Student: The target is a phage terminase small subunit of the P27 family, from Nocardiaceae. Its site is mostly helical, with hydrophobic patches among polar and charged side chains.

Target sequence: MTAADFPVIPLRRASQTPMAASTGAPEPPEWLTELGRQVWQQLASRIELTPTALGEFACYCEALAEFQESTQLLSETGLLIVDANGAPVLNPISAVRDRADRKIAAWAARFRT

Starting minibinder: QDLIDIFIEIAKEALEENEDNPELKALLEVYIEQLEKIKDDDDLDADKKFAAASIDFAYMMELINQNKLNS

Backbone model:
């Protein structure tokens, strides 16, 4: 399947005036993790964001953070762990990473062009 | 691909800001090379390019953040 087979939400053109122009770069929401906040701070001044896109942008920033953090935890603990009976089971952190991967892919078309 | 170009620009700025740290600089150069390969990869559609570049950027940002905490 290609992006053409799914709905695409285009980004606004760069010439539109963002809400934050009167106060400098927009502030990240307080609920972002540290990495999500760092992503926001690096990107928010470089992307033309409409006020209605700020919430979705925050979700993208946090999805990136979730992917990185879950991958780090998996590298430290292993993709397979043992349950109480000694049987191998999938590390539940893998589900967090899979969800983050899907969020990033779903938001990709949002920031194209 | 405007966003992948922005990722590359941020990485190059981090290189300039961290000239005194050759280990970080070498790692950033690897990330820049990987981002440029993703951008130029004719086998990936645009959504896959963006997703792969976003993941690479997240790792790069964590590397930079860890360096700030340690410096």
């Amino acid at each position: 399947m290609t992006a053409a087979d799914f709905p695409v939400i285009p980004l606004r053109r760069a010439s539109q005036t963002p809400m934050a122009a009167s106060t400098g770069a927009p502030e990240p929401p307080e609920w972002l993790t540290e990495l999500g906040r760092q992503v926001w701070q690096q990107l928010a001044s470089r992307i033309e964001l409409t006020p209605t896109a700020l919430g979705e942008f925050a979700c993208y920033c946090e999805a990136l953070a979730e992917f990185q953090e879950s991958t780090q935890l998996l590298s430290e603990t292993g993709l397979l762990i043992v349950d109480a009976n000694g049987a191998p089971v999938l590390n539940p952190i893998s589900a967090v990473r899979d969800r983050a991967d899907r969020k990033i892919a779903a938001w990709a078309a949002r920031f194209r062009t | 691909q405007d966003l992948i170009d922005i990722f590359i620009e941020i990485a190059k700025e981090a290189l300039e800001e961290n000239e005194d740290n050759p280990e970080l600089k070498a790692l950033l150069e690897v990330y820049i090379e990987q981002l440029e390969k993703i951008k130029d990869d004719d086998d990936l559609d645009a959504d896959k390019k963006f997703a792969a570049a976003s993941i690479d950027f997240a790792y790069m940002m964590e590397l930079i953040n860890q360096n700030k905490l340690n410096s």

Tutor: All structures and binding outcomes here are computed, not measured. The binder meets the site with helices 1 and 3. Each mutant carries swaps in the best binder so far, which we call the template.

Student: Binder Phe50 rests on target Tyr60 and Ala108, and Phe57 on target Leu43. What does F50D/F57R, in helix 3, do to the strength of the complex?

Tutor: It is predicted to weaken it, and no reliable pose emerges. Charges probably suit these hydrophobic contacts poorly, though neither swap is isolated.

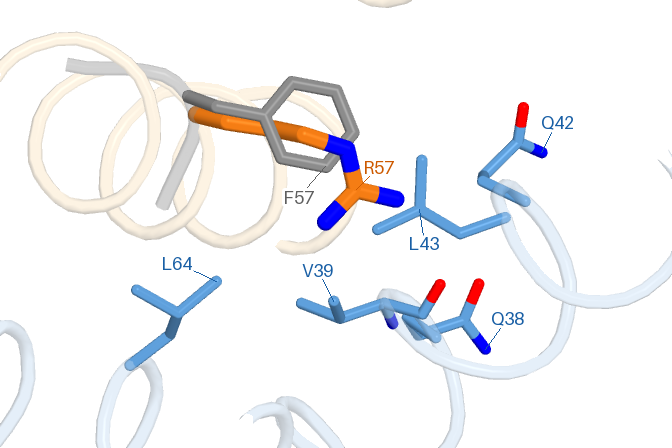
F57R overlaid on the template's pose near target Leu43 and Leu64, with the old side chain gray, the new orange and target residues blue. The close-ups each come from a single predicted structure, whose polar contacts are dashed; the text goes by what most predictions agree on, which may be fewer bonds.

Student: Further along helix 3, Glu62 touches target Leu35 and Gln68, while Gln66 has no steady partner. What would you expect from E62A/Q66I?

Tutor: Expect much stronger binding, probably; this becomes the template. Ala62 fits against target Gln68 and Thr71, and Ile66 reaches target Gln72 and Ser75. Helix 1 also gains contacts with target Leu11 and Arg13. Less bulk at 62 and more hydrophobic surface at 66 may together seat the helix better.

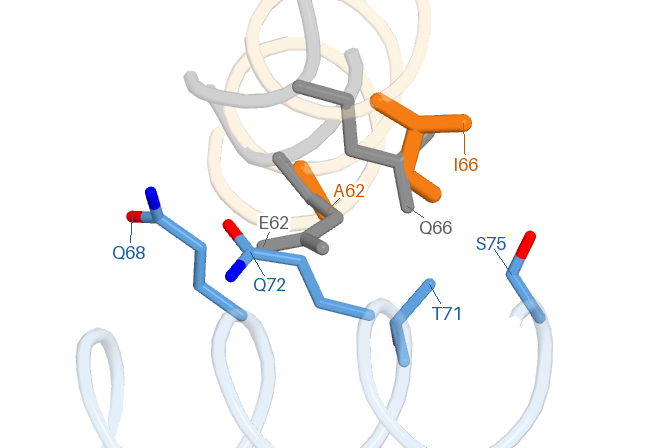
E62A/Q66I, with the old binder overlaid on the new pose, beside target Gln68, Thr71, Gln72 and Ser75.

Student: Binder Gln1 has no steady contact, Phe50 lies against target Tyr60, Ala108 and Phe111, and Met61 grazes target Gln42, Gln68 and Gln72. Is the interaction likely to be reinforced by Q1A/F50L/M61H?

Tutor: No, the prediction has it badly undermined. His61 hydrogen-bonds to target Gln68, but Leu50 misses target Tyr60, and binder Asn65 loses its hydrogen bond to target Gln72. The losses may outweigh the gains.

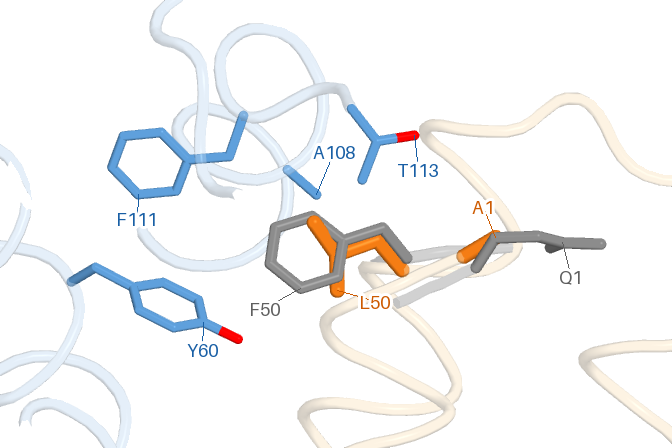
F50L and Q1A with target Tyr60, Ala108, Phe111 and Thr113.

Student: Asp2, in the binder's opening loop, touches target Arg13, and Ile66 meets target Gln72 and Ser75. Is D2A/I66V a stronger or weaker binder than the template?

Tutor: Weaker, as modelled. Both positions keep their partners, while binder Leu3 leaves target Leu11. Valine may cover less surface, but the contacts offer no clear explanation.

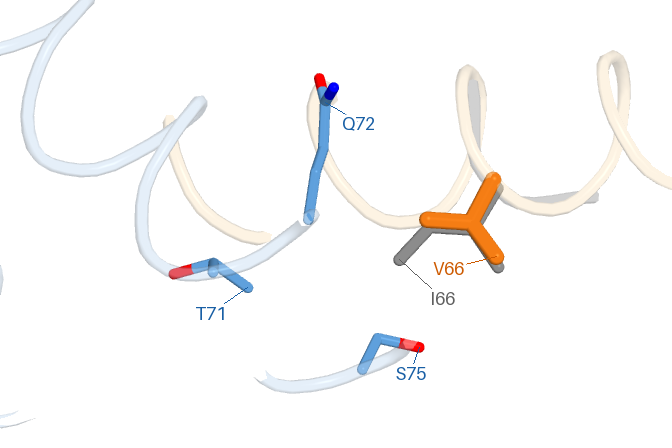
I66V beside target Thr71, Gln72 and Ser75.

Student: Ala58, midway along helix 3, faces target Phe67. Is the A58F mutant a weaker or stronger partner?

Tutor: Far weaker, it appears from the prediction, with no dependable pose. The ring probably cannot fit where the helices approach closely.

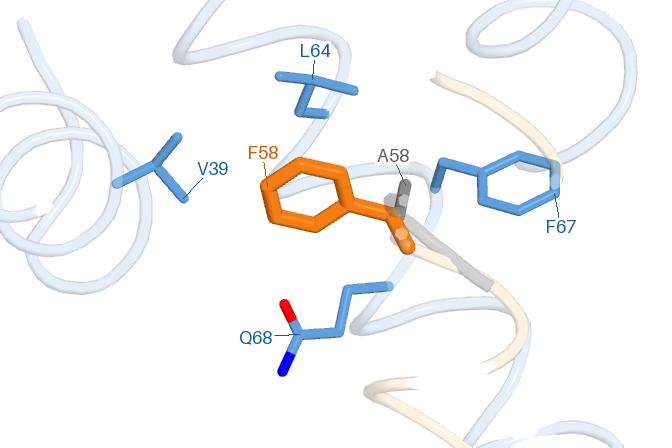
A58F among target Val39, Leu64, Phe67 and Gln68.

Student: Binder Ile55 contacts target Phe67, Asp101 and Ile104, Phe57 contacts target Leu43, and Asn65 hydrogen-bonds to target Gln72. What does I55V/F57Y/N65T do to the complex?

Tutor: It strengthens it in the prediction, giving a new template. Tyr57 keeps target Leu43 and adds a hydrogen bond to target Gln42. Thr65 preserves the bond to target Gln72, while Val55 gives up target Asp101. The tyrosine hydroxyl plausibly helps, but the three swaps share the result.

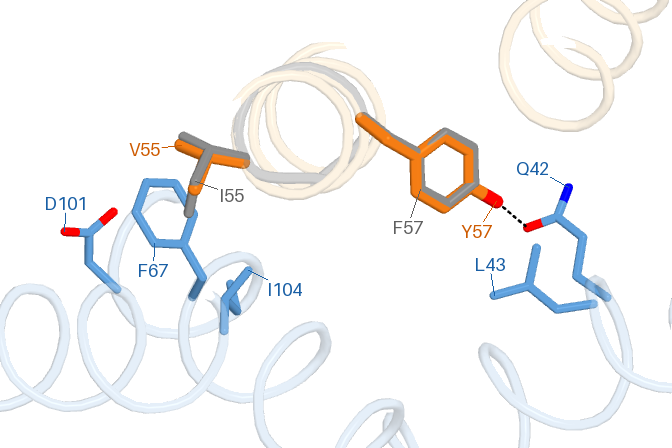
I55V and F57Y with target Gln42, Leu43, Phe67, Asp101 and Ile104.

Student: Binder Asp2 touches target Arg13, Asp5 brushes it, and Phe7 in helix 1 rests on target Leu43. What would you expect from D2N/D5H/F7N?

Tutor: Expect much weaker binding, likely. The mutant finds no convincing placement, perhaps because it loses both a hydrophobic anchor and negative charge near the arginine.

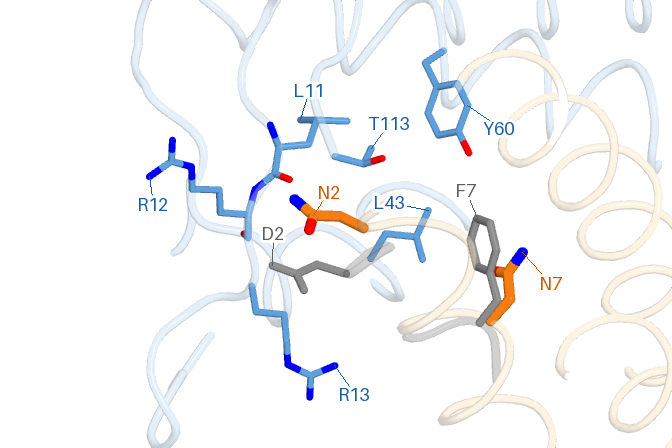
D2N and F7N overlaid on the template's pose near target Arg13, Leu43 and Tyr60.

Student: Leu69, near the end of helix 3, has no lasting target contact. Is L69K likely to reinforce the interaction?

Tutor: No, predicted binding is likely left as is, so the template stays. Lys69 forms a salt bridge with target Glu76, but an exposed ion pair may barely repay the cost of displacing water.

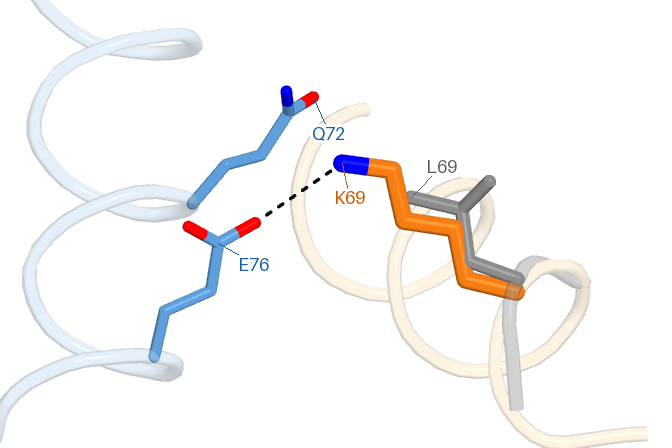
L69K beside target Gln72 and Glu76.

Student: Binder Ala62 sits against target Gln68 and Thr71. Is A62I a stronger or weaker binder than the template?

Tutor: Much weaker by prediction, without a trustworthy pose. A branched side chain probably crowds this spot, consistent with the earlier gain when alanine replaces glutamate.

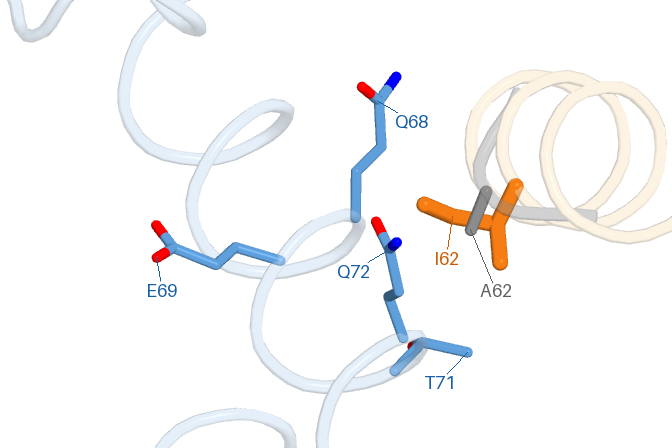
A62I among target Gln68, Glu69, Thr71 and Gln72.

Student: Binder Met61 leans on target Gln68. Is M61V a weaker or stronger partner?

Tutor: Far weaker, as computed. Val61 still touches target Gln68, but binder Asp2 and Glu9 lose target Arg13, and binder Ile10 loses target Gln42. Valine, shorter and less suited to helices, may shift how the whole binder sits.

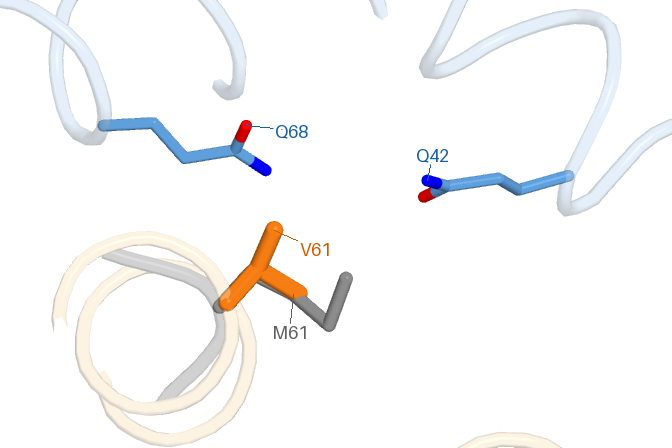
M61V with target Gln42 and Gln68.

Student: Binder Asp2 meets target Arg13, Tyr59 lies on target Phe67 and Thr71, and Thr65 hydrogen-bonds to target Gln72. What does D2P/Y59H/T65I do to the complex?

Tutor: It greatly weakens the modelled complex, leaving the pose uncertain. Isoleucine cannot make threonine's hydrogen bond, and histidine offers less aromatic surface, but any of the swaps could be responsible.

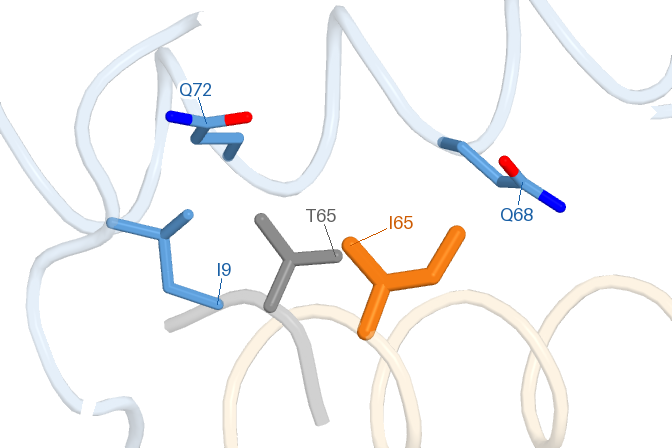
T65I near target Ile9, Gln68 and Gln72.

Student: Ile6 in helix 1 lies along target Arg46. What would you expect from I6G?

Tutor: Expect far weaker binding, probably. No reliable pose remains. Glycine removes the packing side chain and may also loosen the helix.

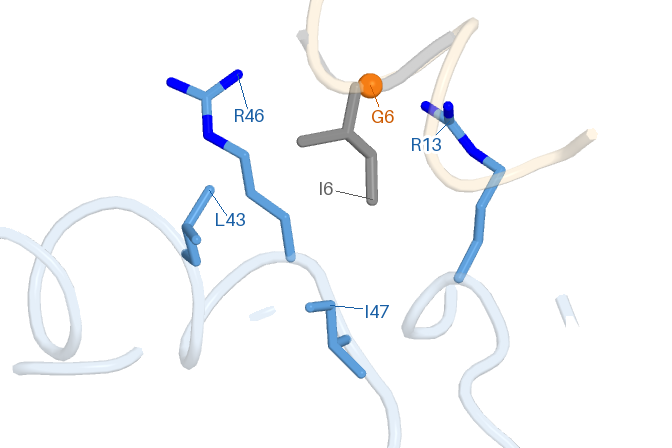
I6G overlaid on the template's pose near target Leu43, Arg46 and Ile47.

Student: Binder Asp2 touches target Arg13, and Glu9 in helix 1 forms a salt bridge with it. Is D2S/E9D likely to reinforce the interaction?

Tutor: No, it is predicted to undermine it. Ser2 has no steady partner, and Asp9 only skims target Arg46. Aspartate may be too short to maintain the bridge.

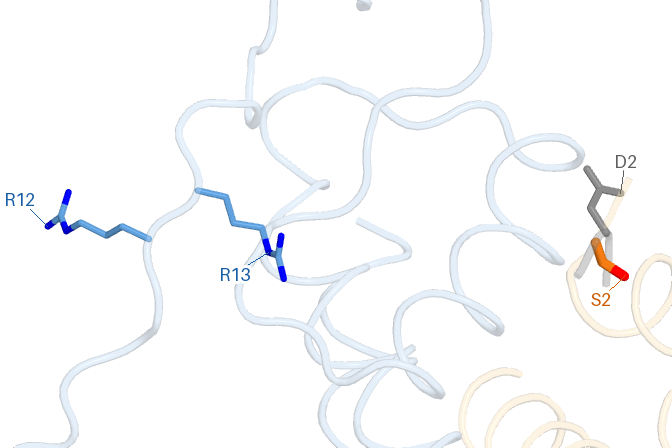
D2S near target Arg12 and Arg13.

Student: Binder Leu3 touches target Tyr60, Ile6 target Arg46, and Ala58 target Leu64 and Phe67. Is L3V/I6D/A58S stronger or weaker than the template?

Tutor: Much weaker in the prediction, with no settled placement. Making two nonpolar contacts polar and shortening another probably erodes packing on both helices.

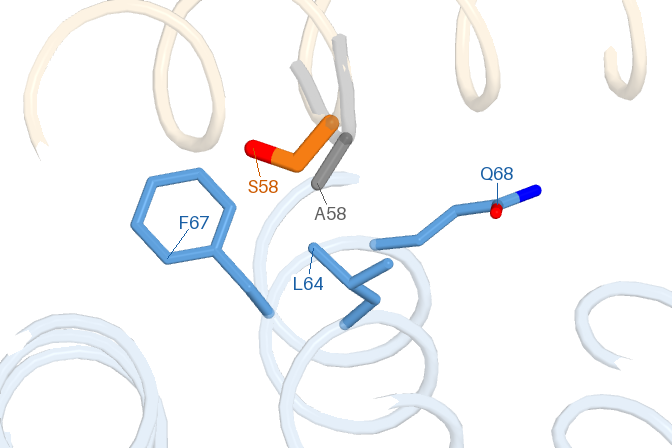
A58S overlaid on the template's pose beside target Leu64, Phe67 and Gln68.

Student: Binder Asp2 contacts target Arg13, Phe50 target Tyr60, Ala108, Phe111 and Thr113, and Val55 target Phe67 and Ile104. Is D2S/F50A/V55I a weaker or stronger partner?

Tutor: Stronger, the prediction suggests, and it becomes the template. Ala50 meets target Ala108 and Arg112, Ile55 regains target Asp101, and Ser2 grazes target Arg112 and Thr113. Binder Glu9 loses its bridge to target Arg13, but binder Leu3 gains target Phe111 and a backbone hydrogen bond with target Arg112. Removing the ring may let the target's tail settle closer, though no mutant isolates that swap.

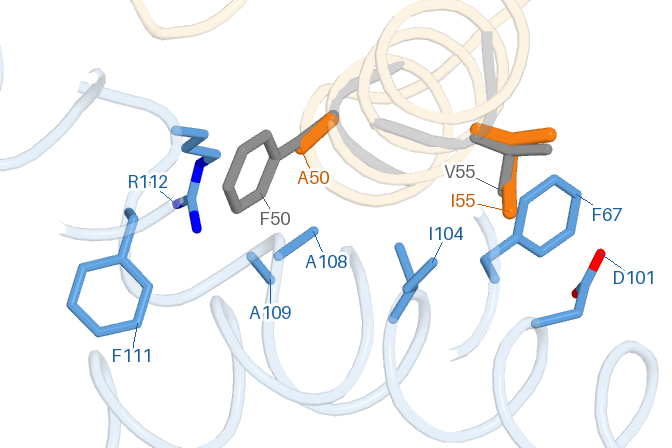
F50A and V55I with target Phe67, Asp101, Ile104, Ala108 and Arg112.

Student: Binder Leu69 still lacks a steady partner. What does L69K do to the strength of this complex?

Tutor: It is predicted to strengthen it, and is carried forward. Lys69 again pairs with target Glu76, and binder Tyr57 adds packing against target Gln42. The same bridge brings no clear gain on the earlier template, so its value seems to depend on the rest of the interface.

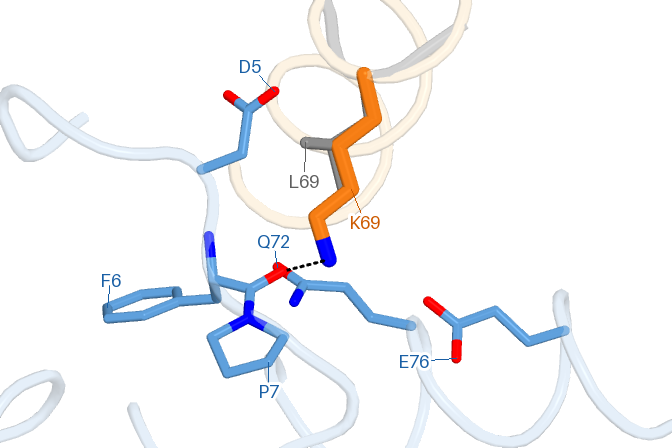
L69K with target Gln72, Glu76 and nearby Asp5.

Student: In helix 3, Ala46 touches target Arg112 and Ala58 touches target Phe67. What would you expect from A46E/A58M?

Tutor: Expect much weaker binding, likely. Glu46 touches target Arg112 without forming a salt bridge. Met58 reaches target Leu64, Phe67 and Gln68, but binder Ser54 loses packing against target Tyr60, and Tyr57 against target Gln42 and Leu64. Methionine may wedge the helices apart, in keeping with A58F.

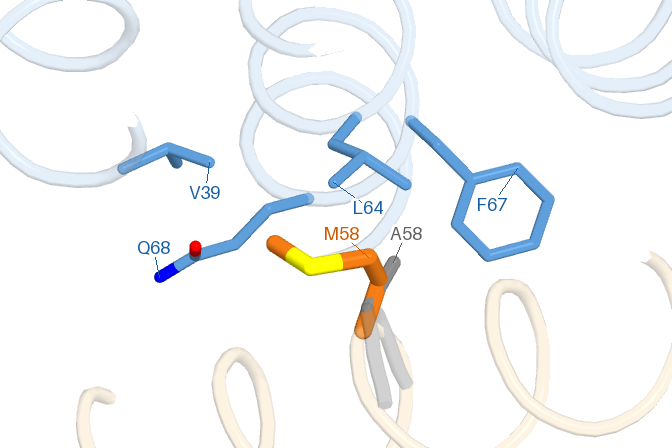
A58M among target Val39, Leu64, Phe67 and Gln68.

Student: Which design is best overall?

Tutor: The one carrying D2S/F50A/F57Y/E62A/N65T/Q66I/L69K. It has a confidently modelled interface and is predicted to bind far better than the start.

Its sequence: QSLIDIFIEIAKEALEENEDNPELKALLEVYIEQLEKIKDDDDLDADKKAAAASIDYAYMMALITINKKNS

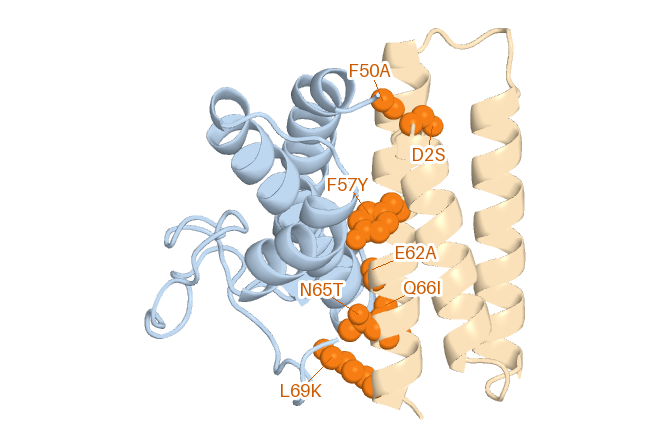
The final complex, with the target pale blue, the binder pale orange and side chains that differ from the start as orange spheres.

Student: What does this target want from a binder?

Tutor: On helix 1, the predictions favor hydrophobic Leu3, Ile6, Phe7 and Ile10 against target Phe111, Leu43 and the stem of Arg46, whose charge pairs with binder Glu9 and Glu13.

On helix 3, they favor alanine at 58 and 62, facing target Phe67, Gln68 and Thr71, surrounded by the binder's larger Ile55, Tyr59, Met61 and Ile66. Alanine also suits position 50, at least alongside its companion swaps. Polar groups need partners within reach: binder Asp47 with target Arg112, Ser54 with target Tyr60, Tyr57 with target Gln42, Thr65 with target Gln72 and, depending on context, Lys69 with target Glu76.

The predictions disfavor bulk at binder positions 58 and 62, valine at 61 and glycine at 6. Combined swaps also argue against shortening binder Glu9 or putting strongly polar residues at 6 and 7.